Antibody changes against a phage helix-turn-helix protein

A glycine in a short loop between helices marked this site, on a surface otherwise crowded with arginines. The target was a helix-turn-helix DNA binding domain protein from unclassified Caudoviricetes, and the binder was an antibody Fv. Nothing was measured in a lab: every structure and outcome was a computed prediction.

Target sequence: MNPRSDEEIAIVVKREEPAPGLSQAERLAVFGALNDKGRSARQIARVLCVDPRTITRWRRAARLTEES

Starting design: VH: QVQLVQSGAEVKKPGASVKVSCKASGYTFDDYNLNWMRQAPGQGLEWMGWIEPEDGEATYADKFQGRVTFTLDTSISTAYMELSRLRSDDTAVYYCARAVNGGDNGSLAYWGQGTLVTVSS VL: DVVMTQSPLSLPVTLGQPASISCRSSQSVLRRYGQNSLHWYLQKPGQSPQLLIYLASNRHSGVPDRFSGSGSGTDFTLKISRVEAEDVGVYYCMQGRHLPFTFGQGTKLEIK

Predicted complex (target, then binder):
């Protein structure tokens, strides 16, 4: 495993361009940051190169965690 | 330029339903959530919920759960809010709005012109 | 529901003078990754609300630089460095962290 540094993750978040080849852990980190900035499921899915339904599931899960 | 254009004013009797439309232009409709708010005359703003155009799923404030329905027609870039079992205290201006960055953080940059719904006997 | 409390509720100001509006939330509006989901709107008479400041301190496009926002967590401030006649209206803070999203009661800014 060759995880990206915090700086590399911050660049992905700032650019908001498609970033293929992220690990699952990296995708979750980028998702959290973009979701905080108020990006939509389709916007985040383009950056993470995943199906928008994955982002919708993650947002619902994150909302349940925050509410509990 | 982003525009949200709402349907015209409505006068309803108690117990009826109203459906307000919000037609979007100037952006990719499927990329941005649409929020609904209302404002009773002389009062503050109240958030009613949003709809996500990606899957048509709506989130409603608990106060409106069971009486309000948000829907979409993506082929014409239009959102709808339907409020049923109207009461006189539902008299308000209803607004649709889109956030700056399209998601669910409430940074509502683009607002429709508002739709006055008057409920009176 | 998160209660948003604005102070003052009525704000008469002399043209050219500064103005300051406070907004306090009953719960923190800071999100996990460092953004405060706190926004400021102006509703001019007879108009829809317009966004001034989003995420506590970001000025929305086209908003004059005399408007600024600050604060974190539960305490937030909107400042107008020099009030102009076009600034008349009702100012609302809003939190977008907790469902349902909630607005403050409004601060009516008027020119003396």
């Amino acid at each position: 495993m060759n995880p990206r540094s915090d700086e590399e993750i911050a660049i992905v978040v700032k650019r908001e361009e498609p970033a293929p080849g992220l690990s699952q852990a990296e995708r979750l980190a980028v998702f959290g940051a973009l979701n905080d900035k108020g990006r939509s499921a389709r916007q985040i899915a383009r950056v993470l190169c995943v199906d928008p339904r994955t982002i919708t599931r993650w947002r619902r899960a994150a909302r349940l965690t925050e509410e509990s | 330029q982003v525009q949200l254009v709402q349907s015209g004013a409505e006068v309803k009797k108690p117990g009826a339903s109203v459906k307000v439309s919000c037609k979007a232009s100037g952006y990719t409709f499927d990329d941005y959530n649409l929020n609904w708010m209302r404002q009773a005359p002389g009062q503050g703003l109240e958030w009613m919920g949003w709809i996500e155009p990606e899957d048509g799923e709506a989130t409603y404030a608990d106060k409106f759960q069971g009486r309000v329905t948000f829907t979409l027609d993506t082929s014409i870039s239009t959102a709808y809010m339907e409020l049923s079992r109207l009461r006189s205290d539902d008299t308000a201006v209803y607004y649709c709005a889109r956030a700056v960055n399209g998601g669910d953080n409430g940074s509502l940059a683009y607002w429709g012109q508002g739709t006055l719904v008057t409920v009176s006997s | 529901d998160v209660v948003m409390t604005q102070s003052p509720l009525s704000l008469p100001v002399t043209l050219g003078q500064p103005a300051s509006i406070s907004c306090r939330s009953s719960q923190s509006v800071l999100r996990r990754y460092g953004q405060n989901s706190l926004h400021w709107y102006l509703q001019k008479p007879g108009q829809s609300p317009q966004l001034l400041i989003y995420l506590a301190s970001n000025r929305h496009s086209g908003v004059p630089d005399r408007f600024s926002g600050s604060g974190s967590g539960t305490d937030f401030t909107l400042k107008i460095s020099r009030v102009e006649a076009e600034d008349v209206g009702v100012y609302y803070c809003m939190q977008g962290r907790h469902l349902p999203f909630t607005f403050g009661q409004g601060t009516k800014l008027e020119i003396k």

H: and L: mark the binder's heavy and light chains, target residues have no prefix, and numbering is sequential along each chain. At the start, acidic heavy-chain residues paired with Arg42, Arg60 and Arg63, while light-chain arginines paired with Asp36 and Glu66. Each round altered the current lead, the best design up to that point.

1. H:D30E left the design about as likely to bind, by the model. Neither aspartate nor the longer glutamate held a lasting target contact from this CDR-H1 position. Elsewhere, H:Trp50 came to rest against Arg63, without evident benefit. The starting design remained the current lead.

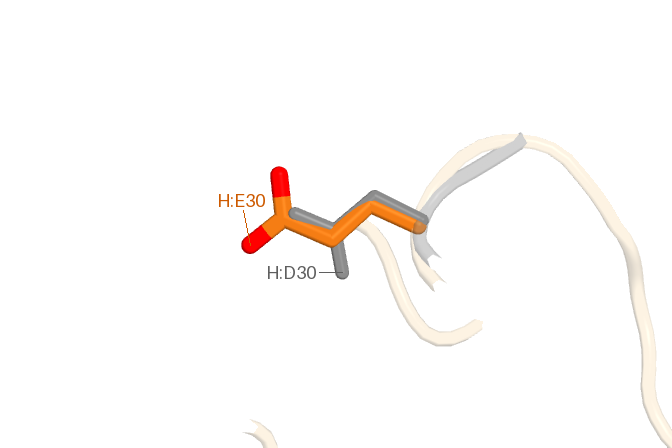
H:D30E is shown with the old binder laid onto the new pose, the old side chain gray and the new one orange, and no target residue (blue in other close-ups) near enough to draw. Here and below, any dashes link polar atoms that lie close in one sampled model; the text counts only contacts that most of the models share.

2. L:R31N gave a poorer predicted binder and was dropped. In CDR-L1, L:Arg31 had lain against Asp36 and formed salt bridges with Asp36 and Glu66. The variant could not be placed reliably on the target. Asparagine, short and neutral, probably lacked the reach and charge to engage these acids.

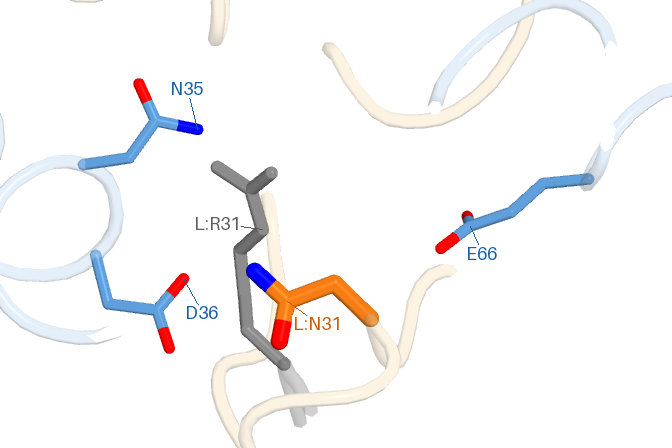
L:R31N is shown with target Asn35, Asp36 and Glu66.

3. With H:D104H, the design was less likely to bind, by the model, so the aspartate stayed. This CDR-H3 residue had formed a salt bridge with Arg63, a pairing that histidine has no negative charge to maintain. That was a plausible cause, although the variant's pose was too uncertain to inspect.

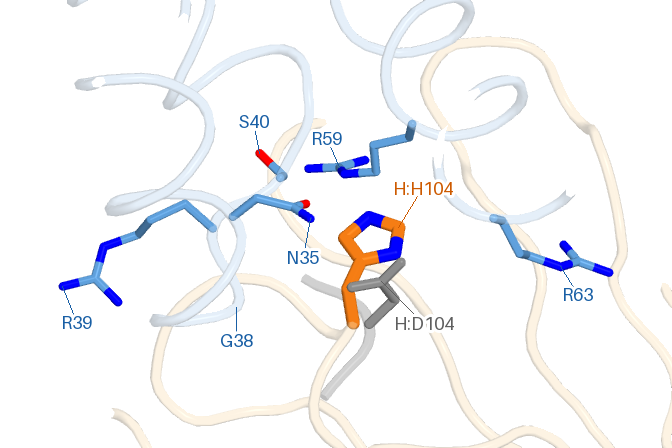
H:D104H appears among target residues including Gly38, Arg59 and Arg63.

4. H:D104W also made a poorer predicted binder and was set aside. Tryptophan removed the same partner for Arg63, and no dependable pose emerged. Both replacements added a ring while removing a charge, so crowding could not be separated from the loss of the salt bridge.

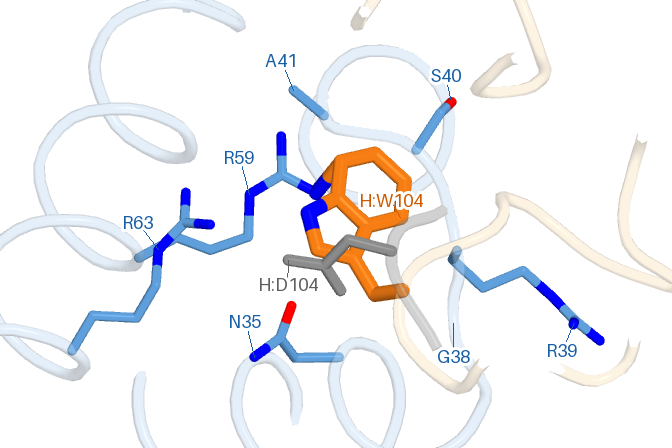
H:D104W appears with target residues including Gly38, Arg39, Arg59 and Arg63.

5. Together, H:E57V, H:N101T and H:N105W produced a better predicted binder, which became the current lead. In CDR-H2, H:Val57 rested against Arg60 as the glutamate had. In CDR-H3, H:Asn101 had leaned on Gly38 and Arg39, whereas threonine hydrogen-bonded to the Gly38 backbone. H:Asn105 had only grazed Asp36, Lys37 and Gly38, but tryptophan covered Lys37 and Gly38 and hydrogen-bonded to the Asp36 backbone. Elsewhere, H:Asp30 and H:Glu54 gained salt bridges with Arg42, H:Asp55 met Arg53, and L:Arg31 lost its bridge to Glu66. Glycine leaves the backbone exposed, which may have suited a hydroxyl and a broad indole ring, but no single change could be credited.

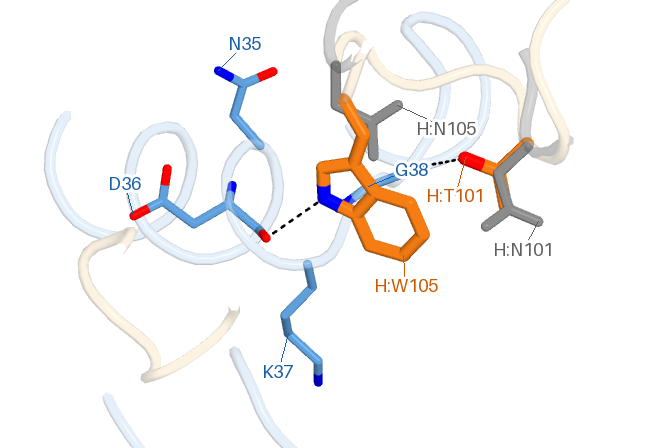
H:N101T and H:N105W are shown with target Asn35, Asp36, Lys37 and Gly38, the old binder laid onto the new pose.

6. L:Q35K made binding less likely, by the model, and was not kept. In the current lead, this CDR-L1 glutamine only brushed Asp36, while lysine settled against it. L:Arg31 switched its salt bridge from Asp36 to Glu66, and H:Trp105 traded its hydrogen bond to the Asp36 backbone for simple packing. H:Gly102 gained a backbone bond with Gly38. A positive charge beside an acid can look attractive, but this one seemed to disturb the existing partners of Asp36.

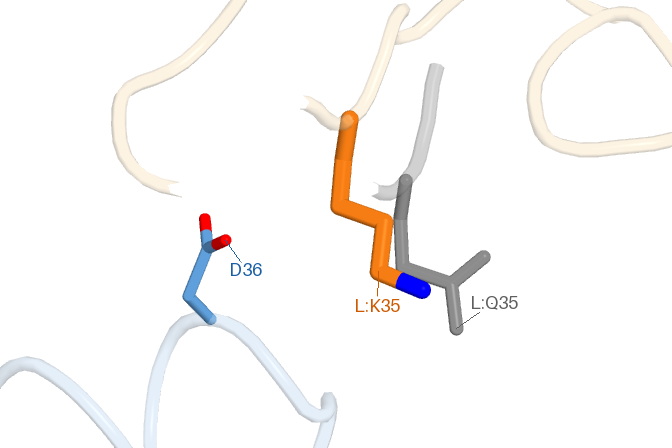
L:Q35K is shown beside target Asp36.

7. L:G96D yielded a far poorer predicted binder and was discarded. The CDR-L3 glycine had made only glancing contact with Arg63, and the variant had no trustworthy pose. Aspartate might have been expected to pair with that arginine, but the position perhaps needed glycine's small size or backbone freedom.

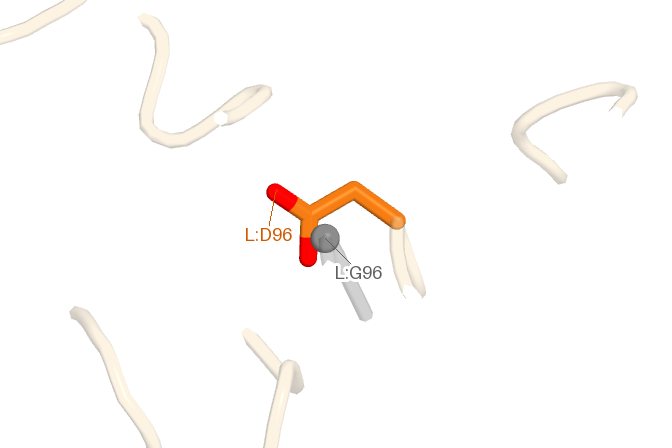
L:G96D is shown with no target residue close enough to draw.

8. After H:D55Q, the design was less likely to bind, by the model, and the current lead stood. Like the aspartate, glutamine at this CDR-H2 position touched Arg53 and hydrogen-bonded to Thr56, but the salt bridge with Arg60 was gone. This suggested that the charge mattered, though H:Glu54 also lost its packing against Arg53, and H:Trp105 its bond to the Asp36 backbone.

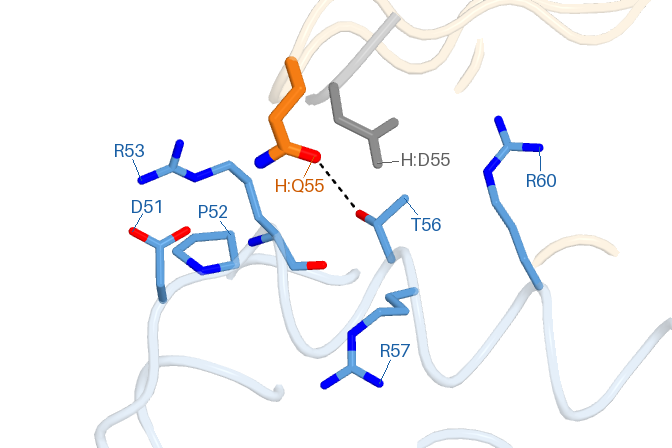
H:D55Q appears with target residues including Arg53, Thr56 and Arg60.

9. H:N33Q made the design more likely to bind, by the model, and was carried forward. The CDR-H1 asparagine had no persistent target contact, and the longer glutamine only just reached Arg59. Meanwhile, H:Glu52 lost a salt bridge with Arg60, and H:Glu54 stopped packing against Arg53. These contacts did not explain the gain.

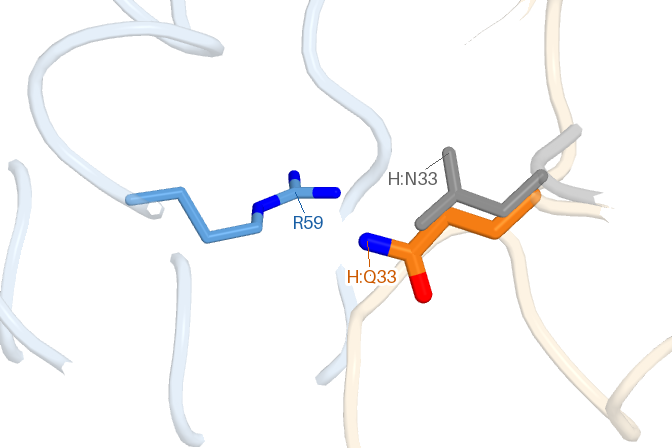
H:N33Q is shown beside target Arg59.

10. A much poorer predicted binder came from H:G103E, which was rejected. In CDR-H3, H:Gly103 had hydrogen-bonded to Gly38, backbone to backbone. Glutamate kept that bond and pressed against Gly38, but CDR-H2 suffered: H:Glu52 lost a salt bridge with Arg59, H:Glu54 its packing against Thr56, and H:Asp55 its hydrogen bond to Thr56. Making room for a side chain may have shifted the wider interface.

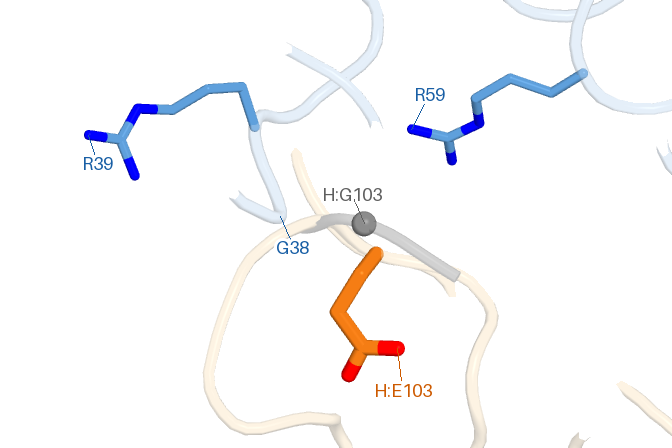
H:G103E is shown with target Gly38, Arg39 and Arg59.

11. H:G103D likewise left the design far less likely to bind, by the model, and glycine was retained. Aspartate lost the backbone bond and merely skimmed Asn35, Gly38, Arg39 and Arg59. The same CDR-H2 contacts disappeared. New ones, from H:Asp31 to Ser40 and from L:Arg32 and L:Arg97 to Glu66, did not compensate. Even the shorter acid apparently fitted badly here.

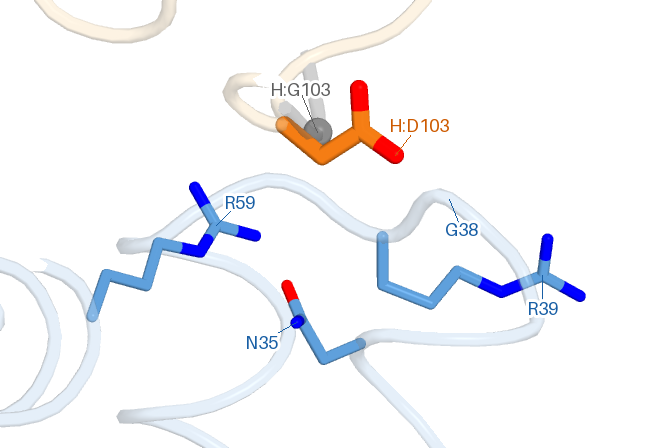
H:G103D is shown with target Asn35, Gly38, Arg39 and Arg59.

12. Combining H:D31W, H:D104W and L:L99N gave a far poorer predicted binder, and none was kept. H:Asp31 in CDR-H1 had formed a salt bridge with Arg42. H:Asp104 had lain against Arg59 and held Arg63 by a salt bridge and a backbone hydrogen bond. L:Leu99 in CDR-L3 had touched Arg63 and made a backbone hydrogen bond to Glu67. The variant could not be positioned with confidence. H:D104W had already hurt alone, but the separate effects of the other changes remained unknown.

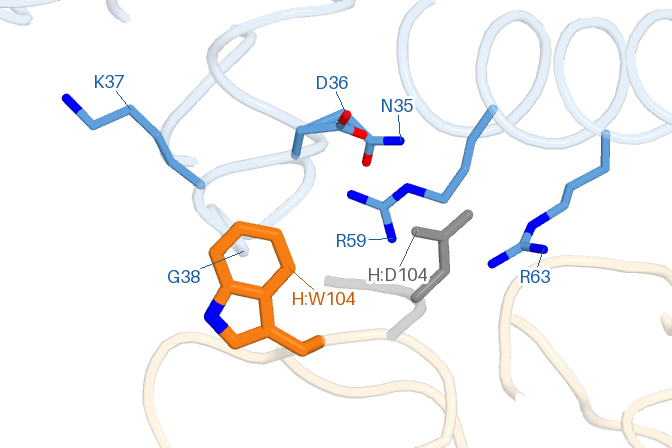
H:D104W is shown with target residues including Gly38, Arg59 and Arg63, the variant laid onto the earlier design's pose.

13. With H:V57K, H:W105S and L:R32D, binding became much less likely, by the model, so the current lead was unchanged. H:Val57 had rested on Arg60, H:Trp105 had covered Asp36 through Gly38 and bonded to the Asp36 backbone, and L:Arg32 in CDR-L1 had grazed Asp36. No reliable pose resulted. Lysine near Arg60 and aspartate near Asp36 could each have been repelled, and serine offered little of tryptophan's surface, but these possibilities could not be separated.

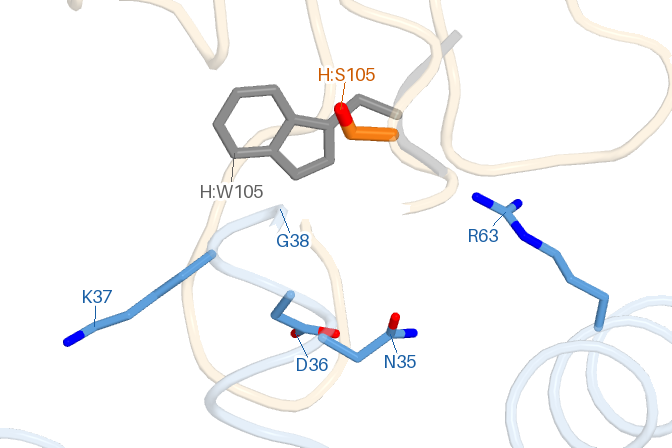
H:W105S appears with target residues including Asp36, Lys37 and Gly38.

14. H:G103L was a far poorer predicted binder and went no further. Glycine had bonded to the Gly38 backbone, while the leucine variant's placement was uncertain. A neutral side chain had now fared badly along with the acids, which pointed to limited room or backbone shape more than to charge.

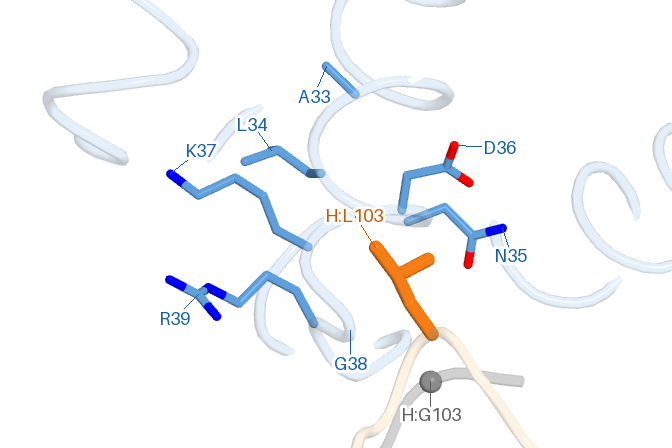
H:G103L is shown with target Ala33 through Arg39, the variant laid onto the earlier design's pose.

15. H:E54L resulted in a better predicted binder and was kept. The CDR-H2 glutamate had lain against Arg42, Pro52 and Thr56, with a salt bridge to Arg42 and a backbone hydrogen bond to Arg53. Leucine kept only the packing, and H:Asp30 stopped packing against Arg42 while keeping its salt bridge. The proline ring, threonine methyl and arginine's carbon stem probably suited a nonpolar neighbour, especially as H:Asp30 and H:Asp31 already answered the charge of Arg42.

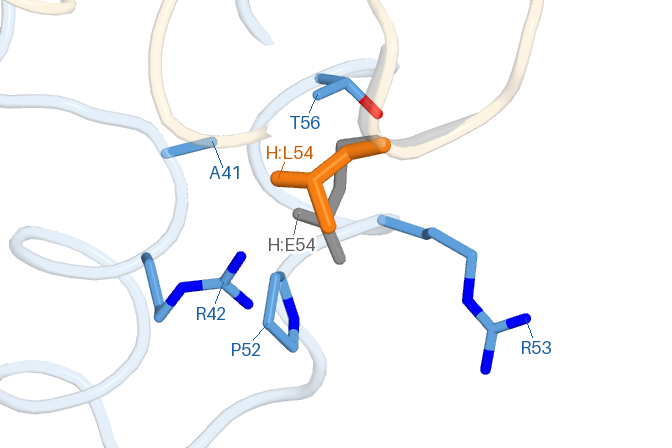
H:E54L appears with target residues including Arg42, Pro52 and Thr56.

The best design overall came from round 15 and carried H:N33Q, H:E54L, H:E57V, H:N101T and H:N105W, with the light chain unchanged. It was a far better predicted binder than the start, and its interface was modelled with confidence.

Final design: VH: QVQLVQSGAEVKKPGASVKVSCKASGYTFDDYQLNWMRQAPGQGLEWMGWIEPLDGVATYADKFQGRVTFTLDTSISTAYMELSRLRSDDTAVYYCARAVTGGDWGSLAYWGQGTLVTVSS VL: DVVMTQSPLSLPVTLGQPASISCRSSQSVLRRYGQNSLHWYLQKPGQSPQLLIYLASNRHSGVPDRFSGSGSGTDFTLKISRVEAEDVGVYYCMQGRHLPFTFGQGTKLEIK

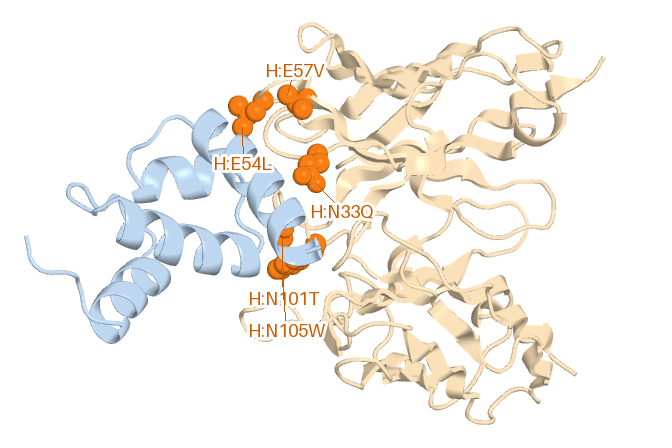
The whole final complex is shown with the target pale blue, the binder pale orange and the side chains that differ from the start as orange spheres.

For this target, the predictions favored precisely placed charges: aspartate at H:55 for Arg60, aspartate at H:104 for Arg63, and arginine at L:31 for Asp36. In the final model, H:Asp30 and H:Asp31 also paired with Arg42, and L:Arg97 with Glu66, while L:Tyr33 covered Gly32, Ala33 and Asp36, and L:Leu99 and L:Phe101 lay against Arg63. Nonpolar leucine was preferred at H:54, and glutamine at H:33 for unclear reasons. H:Val57, H:Thr101 and H:Trp105 were favored as a set, with the threonine and tryptophan bonding to backbone around the target's glycine loop. The predictions argued against replacing the glycine at H:103, putting aspartate at L:96 or lysine at L:35, and adding a charge simply because an opposite one lay nearby.